# Shaping a minibinder against a beta-galactosidase strand

The target is beta-galactosidase from Fimbriimonas ginsengisoli, or possibly a single domain of that enzyme. The site centres on the strand at the start of its chain, which runs from hydrophobic side chains into charged ones, with several arginines from later in the sequence nearby.

Target sequence: MIIDRRIEKKNWRLVSADSQQIDEGPAANAIDGRLETYWHTQYDPTTPKYPHEIVVDMGQSTWVEGFRYVPRQDGGVNGRVKGFAFYLSEDGKKWGDPVLKGEFPNTTKPTRLRFDHSQSARYFRFVALSEVNKGPWASAAEIDILRSRK

Starting minibinder, 66 residues long: SKTRIFKFNIGGVVYYIEVDVNADGSISPEERKLFARDTAEIAEELNEEELAQFRAIVEAILEELQ

The predicted pose of the binder on its target:
């Protein structure tokens, strides 16, 4: 059993993604609240190189303490992120250093990671640096932000 | 196994509970004890009114999962 606090996505807006495979995995699928959909970076007609990223406007500034990465849930492994860097911003322009950098385990289960300190942010930038099988893609069923208590 | 997800709002904060369930949707007695224990940390953060609401929600979830 797991219990956490997640920021509501109703006001979230996809700002950008470096690439997406429109038919299979539009980038908005990473923030639609549906585990059966996923973002998948482009592989046809071309395969953009690392890094891969998605930038999201959460619609308002709030106190955040971590994030949750959910790998694709359709049985596929392609794009399952291994290396990552995570960034926060108030204006979507000044990102500073990553608030967290590391590697996800190779699993279908969600990974929850906490920042060293809670902080205020309106935008986040998720950067995929590698894939579990060294493939050229990134994918995500969901990305959630863990909210600090009041 | 299958994961059940429960979503609720207390004091303007949205909570998610994810529970692994058997194929028939039930949880074991051991899982019920762990569920009650694992919610205790959240209960410590709540004021009296929020705690009453939280306990009612948790009990309703446990009742649904038998």
């Amino acid at each position: 059993m797991i219990i956490d606090r997640r920021i509501e996505k109703k006001n979230w807006r996809l700002v950008s993604a470096d690439s997406q495979q429109i038919d299979e995995g539009p980038a908005a699928n990473a923030i639609d609240g549906r585990l059966e959909t996923y973002w998948h970076t482009q592989y046809d007609p071309t395969t953009p190189k690392y890094p891969h990223e998605i930038v999201v406007d959460m619609g308002q500034s709030t106190w955040v303490e971590g994030f949750r990465y959910v790998p694709r849930q359709d049985g596929g492994v392609n794009g399952r992120v291994k290396g990552f860097a995570f960034y926060l911003s108030e204006d979507g322009k000044k990102w500073g250093d990553p608030v967290l950098k590391g590697e996800f385990p190779n699993t279908t289960k969600p990974t929850r990671l906490r920042f060293d300190h809670s902080q205020s942010a309106r935008y986040f930038r998720f950067v995929a640096l590698s894939e579990v099988n060294k493939g050229p893609w990134a994918s995500a069923a969901e990305i959630d932000i863990l909210r600090s208590r009041k | 196994s299958k994961t059940r997800i429960f979503k609720f709002n207390i004091g303007g904060v949205v909570y998610y509970i994810e529970v692994d369930v058997n194929a028939d949707g039930s949880i074991s007695p051991e899982e019920r004890k762990l569920f009650a224990r694992d919610t205790a940390e959240i209960a410590e953060e709540l004021n009296e009114e929020e705690l009453a609401q939280f306990r009612a929600i948790v009990e309703a979830i446990l009742e649904e999962l038998q």

The structures and binding effects described here may be plausible, but all are computed rather than measured.

In the starting model, the binder's second strand pairs with the target's strand through backbone hydrogen bonds. Its first strand reaches the target's Glu8, while its helices cover the target's Met1 and Ile3 and offer glutamates to Arg5 and Arg149. Each round makes one swap in the best design so far.

## The charged side of the site

What happens when the binder's second helix takes the swap Glu50 to Leu? Predicted affinity falls sharply. The glutamate forms a salt bridge with the target's Arg149, which leucine cannot do, and the variant has no reliable placement on the target. Losing that attraction is a likely cause, and the starting design stays.

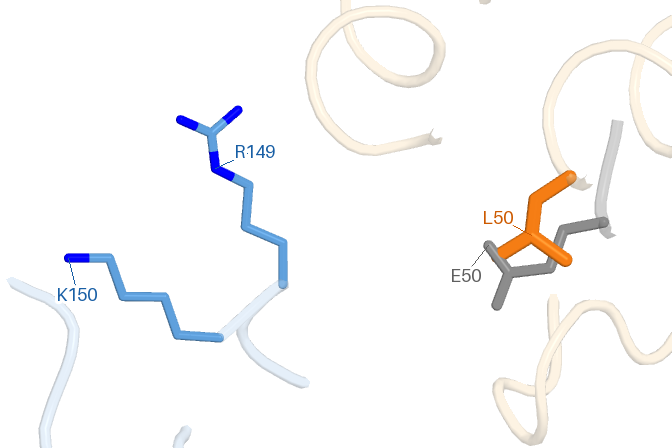
Glu50 to Leu near the target's Arg149 and Lys150, with the old side chain in gray, the new one in orange and target residues in blue. The close-ups each come from a single predicted structure, whose polar contacts are dashed; the text counts only contacts that most of the models share.

How does Tyr16 to Glu fare on the binder's second strand? Predicted binding is stronger, making this the best design so far. Tyrosine rests against the target's Arg6, whereas glutamate forms a salt bridge with it and keeps the backbone hydrogen bond to Asp4. The binder's Asn9 and Gly12 also gain hydrogen bonds to the target's Glu8.

These gains seem to outweigh the costs. The new glutamate lies near the like charge of the target's Asp4, the binder's Lys7 comes close to the target's Arg6, and the binder's Glu18 loses its salt bridges to the target's Arg6, Arg68 and Arg112.

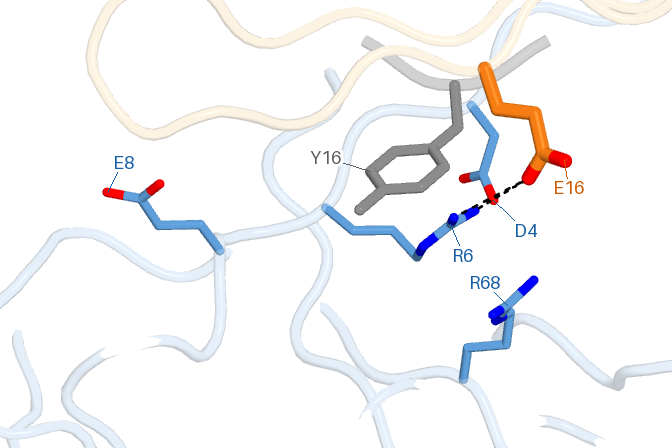
Tyr16 to Glu, with the target's Asp4, Arg6, Glu8 and Arg68.

What about Asn9 to Val on the binder's first strand? Predicted affinity is essentially unchanged, and the swap is not kept. A hydrogen bond to the target's Glu8 becomes a packing contact. Other contacts rearrange, with the binder's Glu16 gaining a backbone bond to the target's Ile3 as its Glu18 loses one to Ile2. The gains and losses may simply cancel.

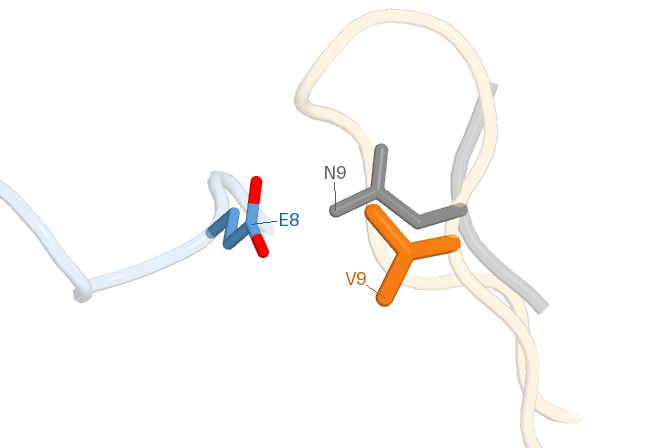
Asn9 to Val beside the target's Glu8.

## Along the paired strands

What does Val13 to Glu do to the binder? By the model, it is far less likely to bind. Valine lies against the target's Arg5 and Arg147, so an acid might seem a natural fit, yet no dependable complex emerges. Valine's branched side chain favors strands and can touch the hydrocarbon part of an arginine, which may matter more here than charge.

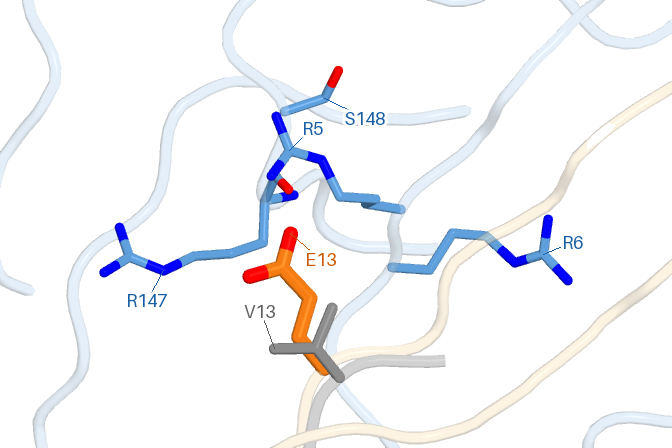
Val13 to Glu, overlaid on the earlier design's pose, with the target's Arg5, Arg6, Arg147 and Ser148.

And the opposite exchange further along the binder's strand, Glu18 to Val? The predicted effect is negative. Both residues make the same backbone hydrogen bond with the target's Ile2, so the contacts leave the decline unexplained. Glutamate stays.

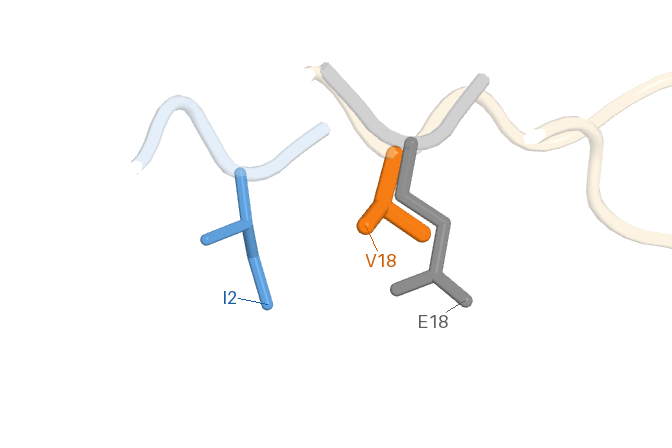
Glu18 to Val next to the target's Ile2.

How does the binder respond to Tyr15 to Asp? It is predicted to bind much more weakly. The tyrosine leans on the target's Arg5, and with aspartate the binder's position becomes uncertain. An aromatic ring gives arginine a broad surface to lie against, which a short acid, also a poor strand former, probably cannot replace.

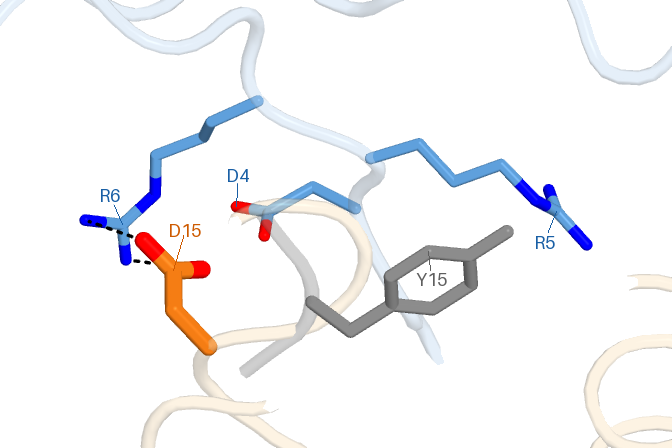
Tyr15 to Asp, with the target's Asp4, Arg5 and Arg6.

## The helix beside the strands

What comes of Glu31 to Ser in the binder's first helix? Predicted affinity rises substantially, and this becomes the best design so far. Glutamate touches the target's Met1 and hydrogen bonds to its backbone, while serine makes no lasting contact with the target.

The neighbors rearrange too. The binder's Glu16 gains packing and a backbone bond with the target's Ile3, and its Val14 settles against Arg6. Meanwhile, the binder's Ile17, Glu18 and Phe35 release the target's Ile3, Ile2 and Met1, respectively. A smaller side chain may let the end of the target's chain sit more comfortably. However, Asn9 to Val brings similar strand changes without a benefit, so those alone do not explain the gain.

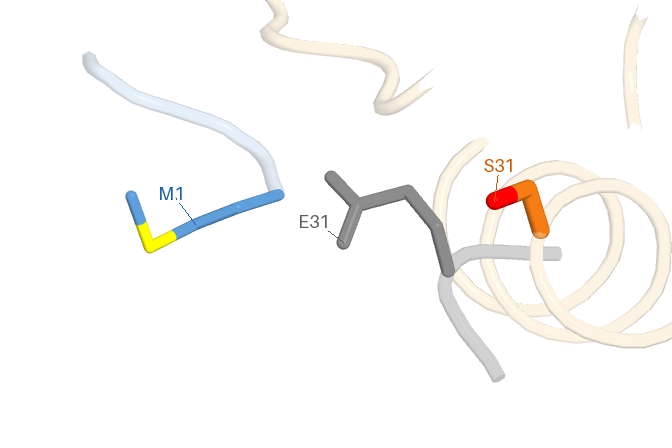
Glu31 to Ser near the target's Met1.

Does Glu45 to Asp, later in the same binder helix, make a difference? The predicted effect is strongly negative. Glutamate forms salt bridges with the target's Arg5 and Arg147 and lies against Arg5 and Lys150. The aspartate variant cannot be placed with confidence. Since it keeps the charge but is one carbon shorter, reach may be the issue, along with aspartate's weaker preference for helices.

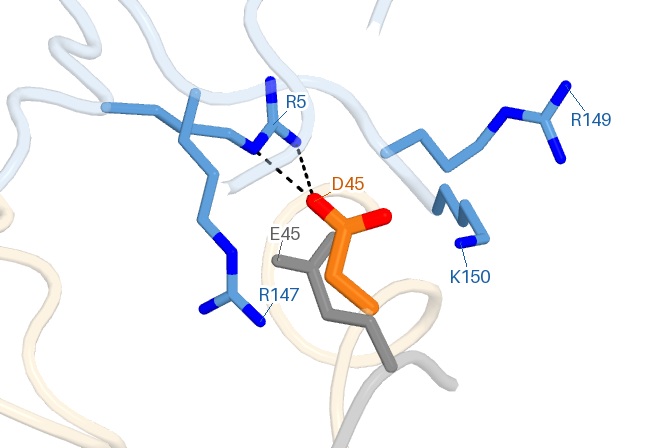
Glu45 to Asp among the target's Arg5, Arg147, Arg149 and Lys150.

## Near the start of the target's chain

With Ser31 in place, how does the binder take Glu18 to Ile? Predicted binding is far weaker. Glutamate now makes a backbone bond with the target's Met1 and touches Ile3. Those hydrophobic neighbors might seem to suit isoleucine, but the model finds no convincing bound arrangement. As with valine, a branched hydrophobic residue is a poor substitute, for reasons the contacts do not reveal.

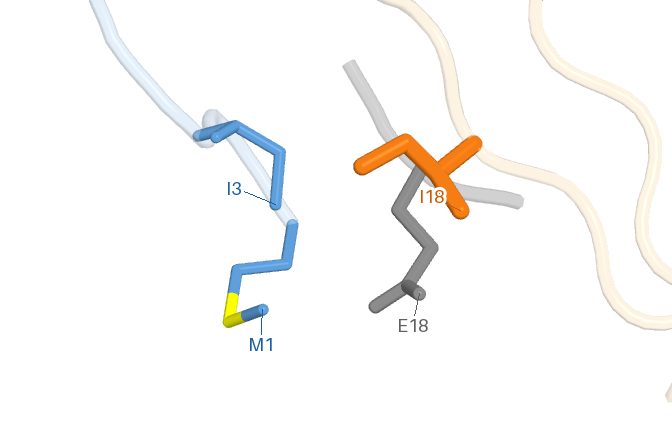
Glu18 to Ile, overlaid on the earlier design's pose, with the target's Met1 and Ile3.

What follows from Ile17 to Tyr, one binder position back? Predicted affinity falls steeply. Isoleucine nestles against the target's Ile2, a simple hydrophobic match, while the tyrosine variant has no well-defined position on the target. A large ring with a polar tip may not fit that space.

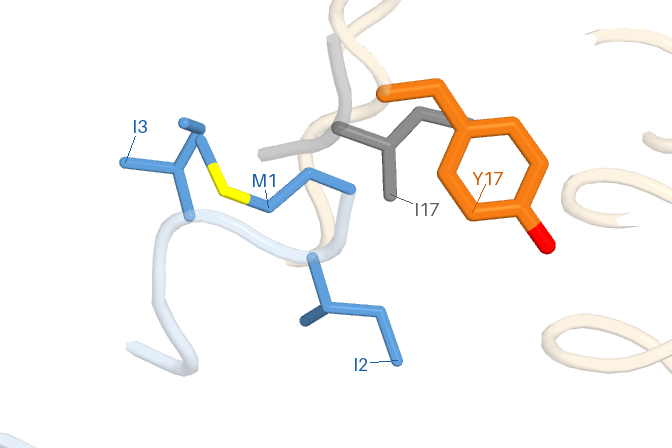
Ile17 to Tyr, overlaid on the earlier design's pose, with the target's Met1, Ile2 and Ile3.

## Around the target's Arg6

What if the binder's first strand reverses a charge with Lys7 to Glu? The design is much less likely to bind, by the model. Lysine sits near the target's Arg6, an apparent repulsion that glutamate should relieve, yet no trustworthy complex results. That contact does not explain the loss. One possibility is that another acid is unwelcome near the binder's Glu16 and the target's Glu8.

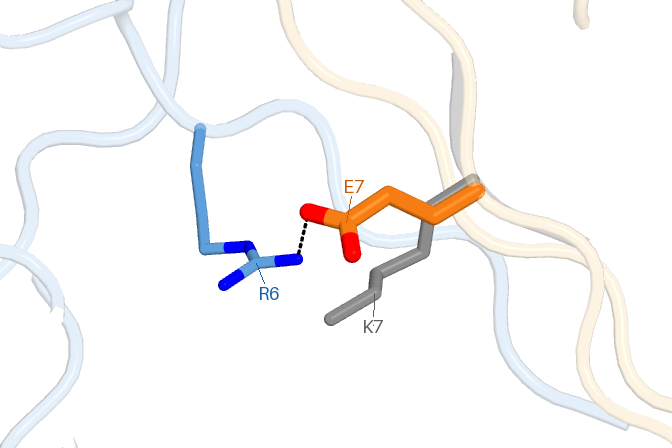
Lys7 to Glu beside the target's Arg6.

How does Val14 to Ile play out on the binder's second strand? The variant is predicted to bind more tightly and becomes the best design so far. Both residues make a backbone bond with the target's Arg6 and sit against Arg6 and Glu8. With the same partners before and after, the extra carbon may just fill the space better while preserving a strand-friendly shape.

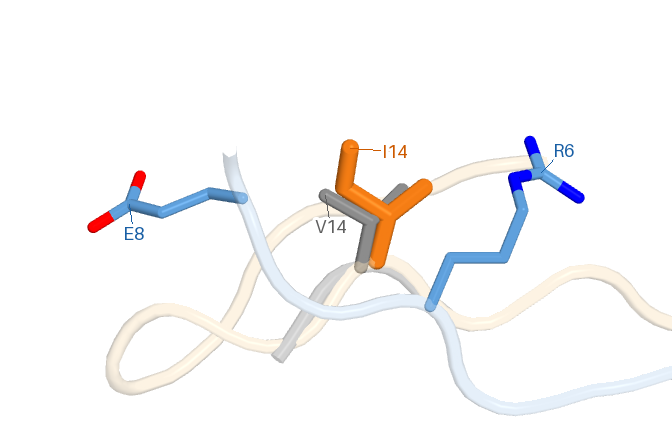
Val14 to Ile, with the target's Arg6 and Glu8.

What is the effect of Glu16 to Ala in the binder? Predicted affinity falls a long way. Alanine keeps the backbone bonds to the target's Ile3 and Asp4 and removes the like charge beside Asp4, but gives up glutamate's salt bridges with Arg6 and Arg112. The binder's Ile17 and Glu45 also lose touch with the target's Ile2 and Lys150, respectively. Glutamate outperforms both tyrosine and alanine here, which suggests that its charge is valuable.

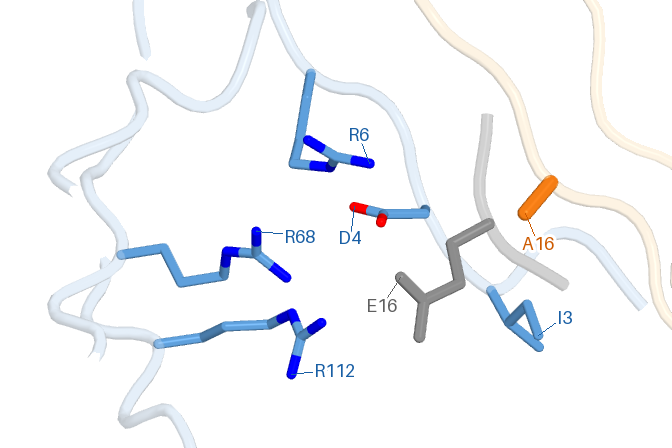
Glu16 to Ala, with the target's Ile3, Asp4, Arg6, Arg68 and Arg112.

## Side chains of the binder's second strand

Where does Ile17 to Met leave the binder? Predicted binding is weaker, so isoleucine stays. Methionine still touches the target's Ile2, and the binder's Glu16 even gains a salt bridge to the target's Arg68. The contacts do not account for the decline, though a compact, branched side chain may support the strand better than a flexible one.

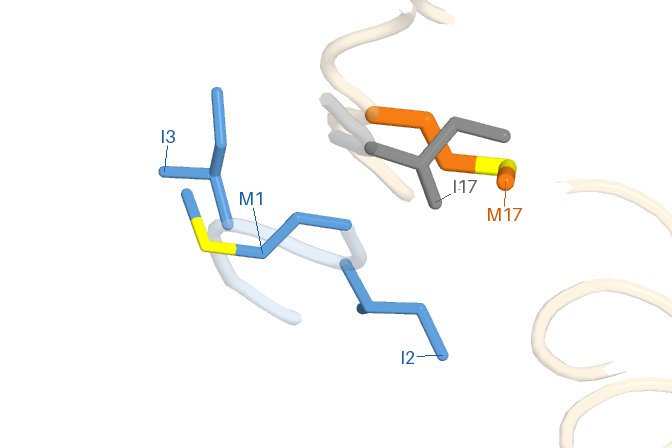
Ile17 to Met near the target's Met1, Ile2 and Ile3.

How about an aromatic ring on the binder, through Glu18 to Phe? The design is predicted to bind far more weakly. Phenylalanine meets the target's Ile2, replacing glutamate's backbone bond to Met1 and contact with Ile3. The target's Ile3 now touches the binder's Asp38 and Ile42 but loses its packing and backbone bond with Glu16, and the binder's Ile17 parts from the target's Ile2. The ring appears to gain its contact at the expense of strand pairing.

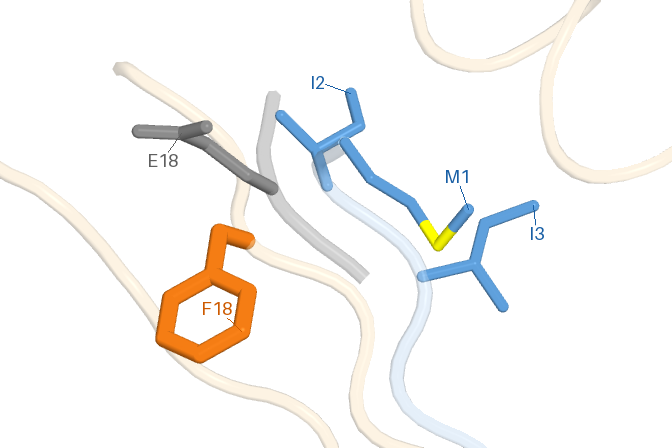
Glu18 to Phe, with the target's Met1, Ile2 and Ile3.

What does the binder make of Ile14 to Gln? The predicted effect is large and negative. Isoleucine bonds to the backbone of the target's Arg6 and fits against Arg6 and Glu8, whereas the glutamine variant cannot be positioned reliably. Despite the charged neighbors, this position seems to prefer a branched hydrophobic residue.

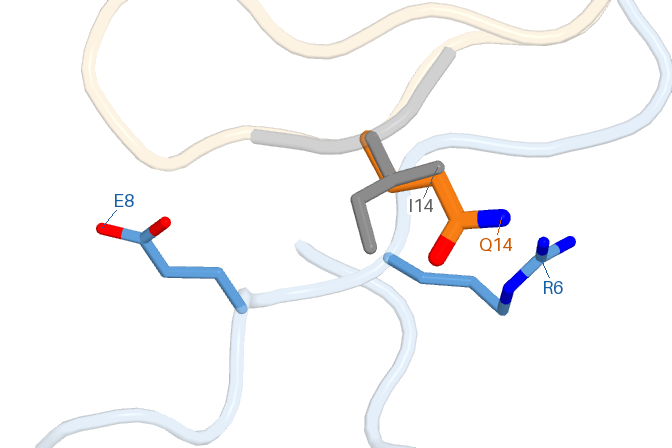
Ile14 to Gln, overlaid on the earlier design's pose, with the target's Arg6 and Glu8.

## The interface as a whole

The best design overall carries Tyr16 to Glu, Glu31 to Ser and Val14 to Ile. Its predicted binding is far stronger than the starting design's, and its interface is modelled with confidence.

Final sequence: SKTRIFKFNIGGVIYEIEVDVNADGSISPESRKLFARDTAEIAEELNEEELAQFRAIVEAILEELQ

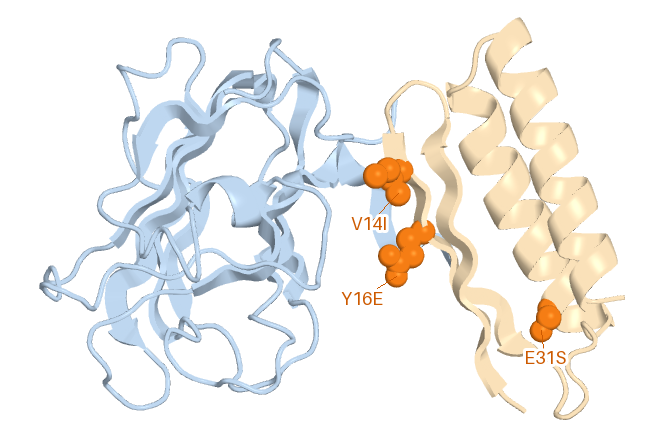
The final complex, with the target in pale blue, the binder in pale orange and the side chains that differ from the start as orange spheres.

The predictions favor a binder that pairs its backbone with the target from Met1 to Glu8, using binder positions 12, 14, 16 and 18. Along that stretch, they prefer branched hydrophobic side chains at the binder's Val13, Ile14 and Ile17, and an aromatic Tyr15 against the target's Arg5. Glutamate is favored at binder position 16, facing the target's Arg6 and Arg112, and at 45, reaching its Arg5 and Arg147. A small serine suits binder position 31. The binder's Lys7, Glu18 and Glu50 also do better than the replacements tried, although the final contacts do not show why.

The models argue against adding acids merely because a target arginine is close, as at binder positions 7, 13 and 15. They also disfavor shortening the glutamates at 16 and 45, putting hydrophobic residues at 18, and replacing the isoleucines at 14 and 17 with polar, bulky or flexible side chains.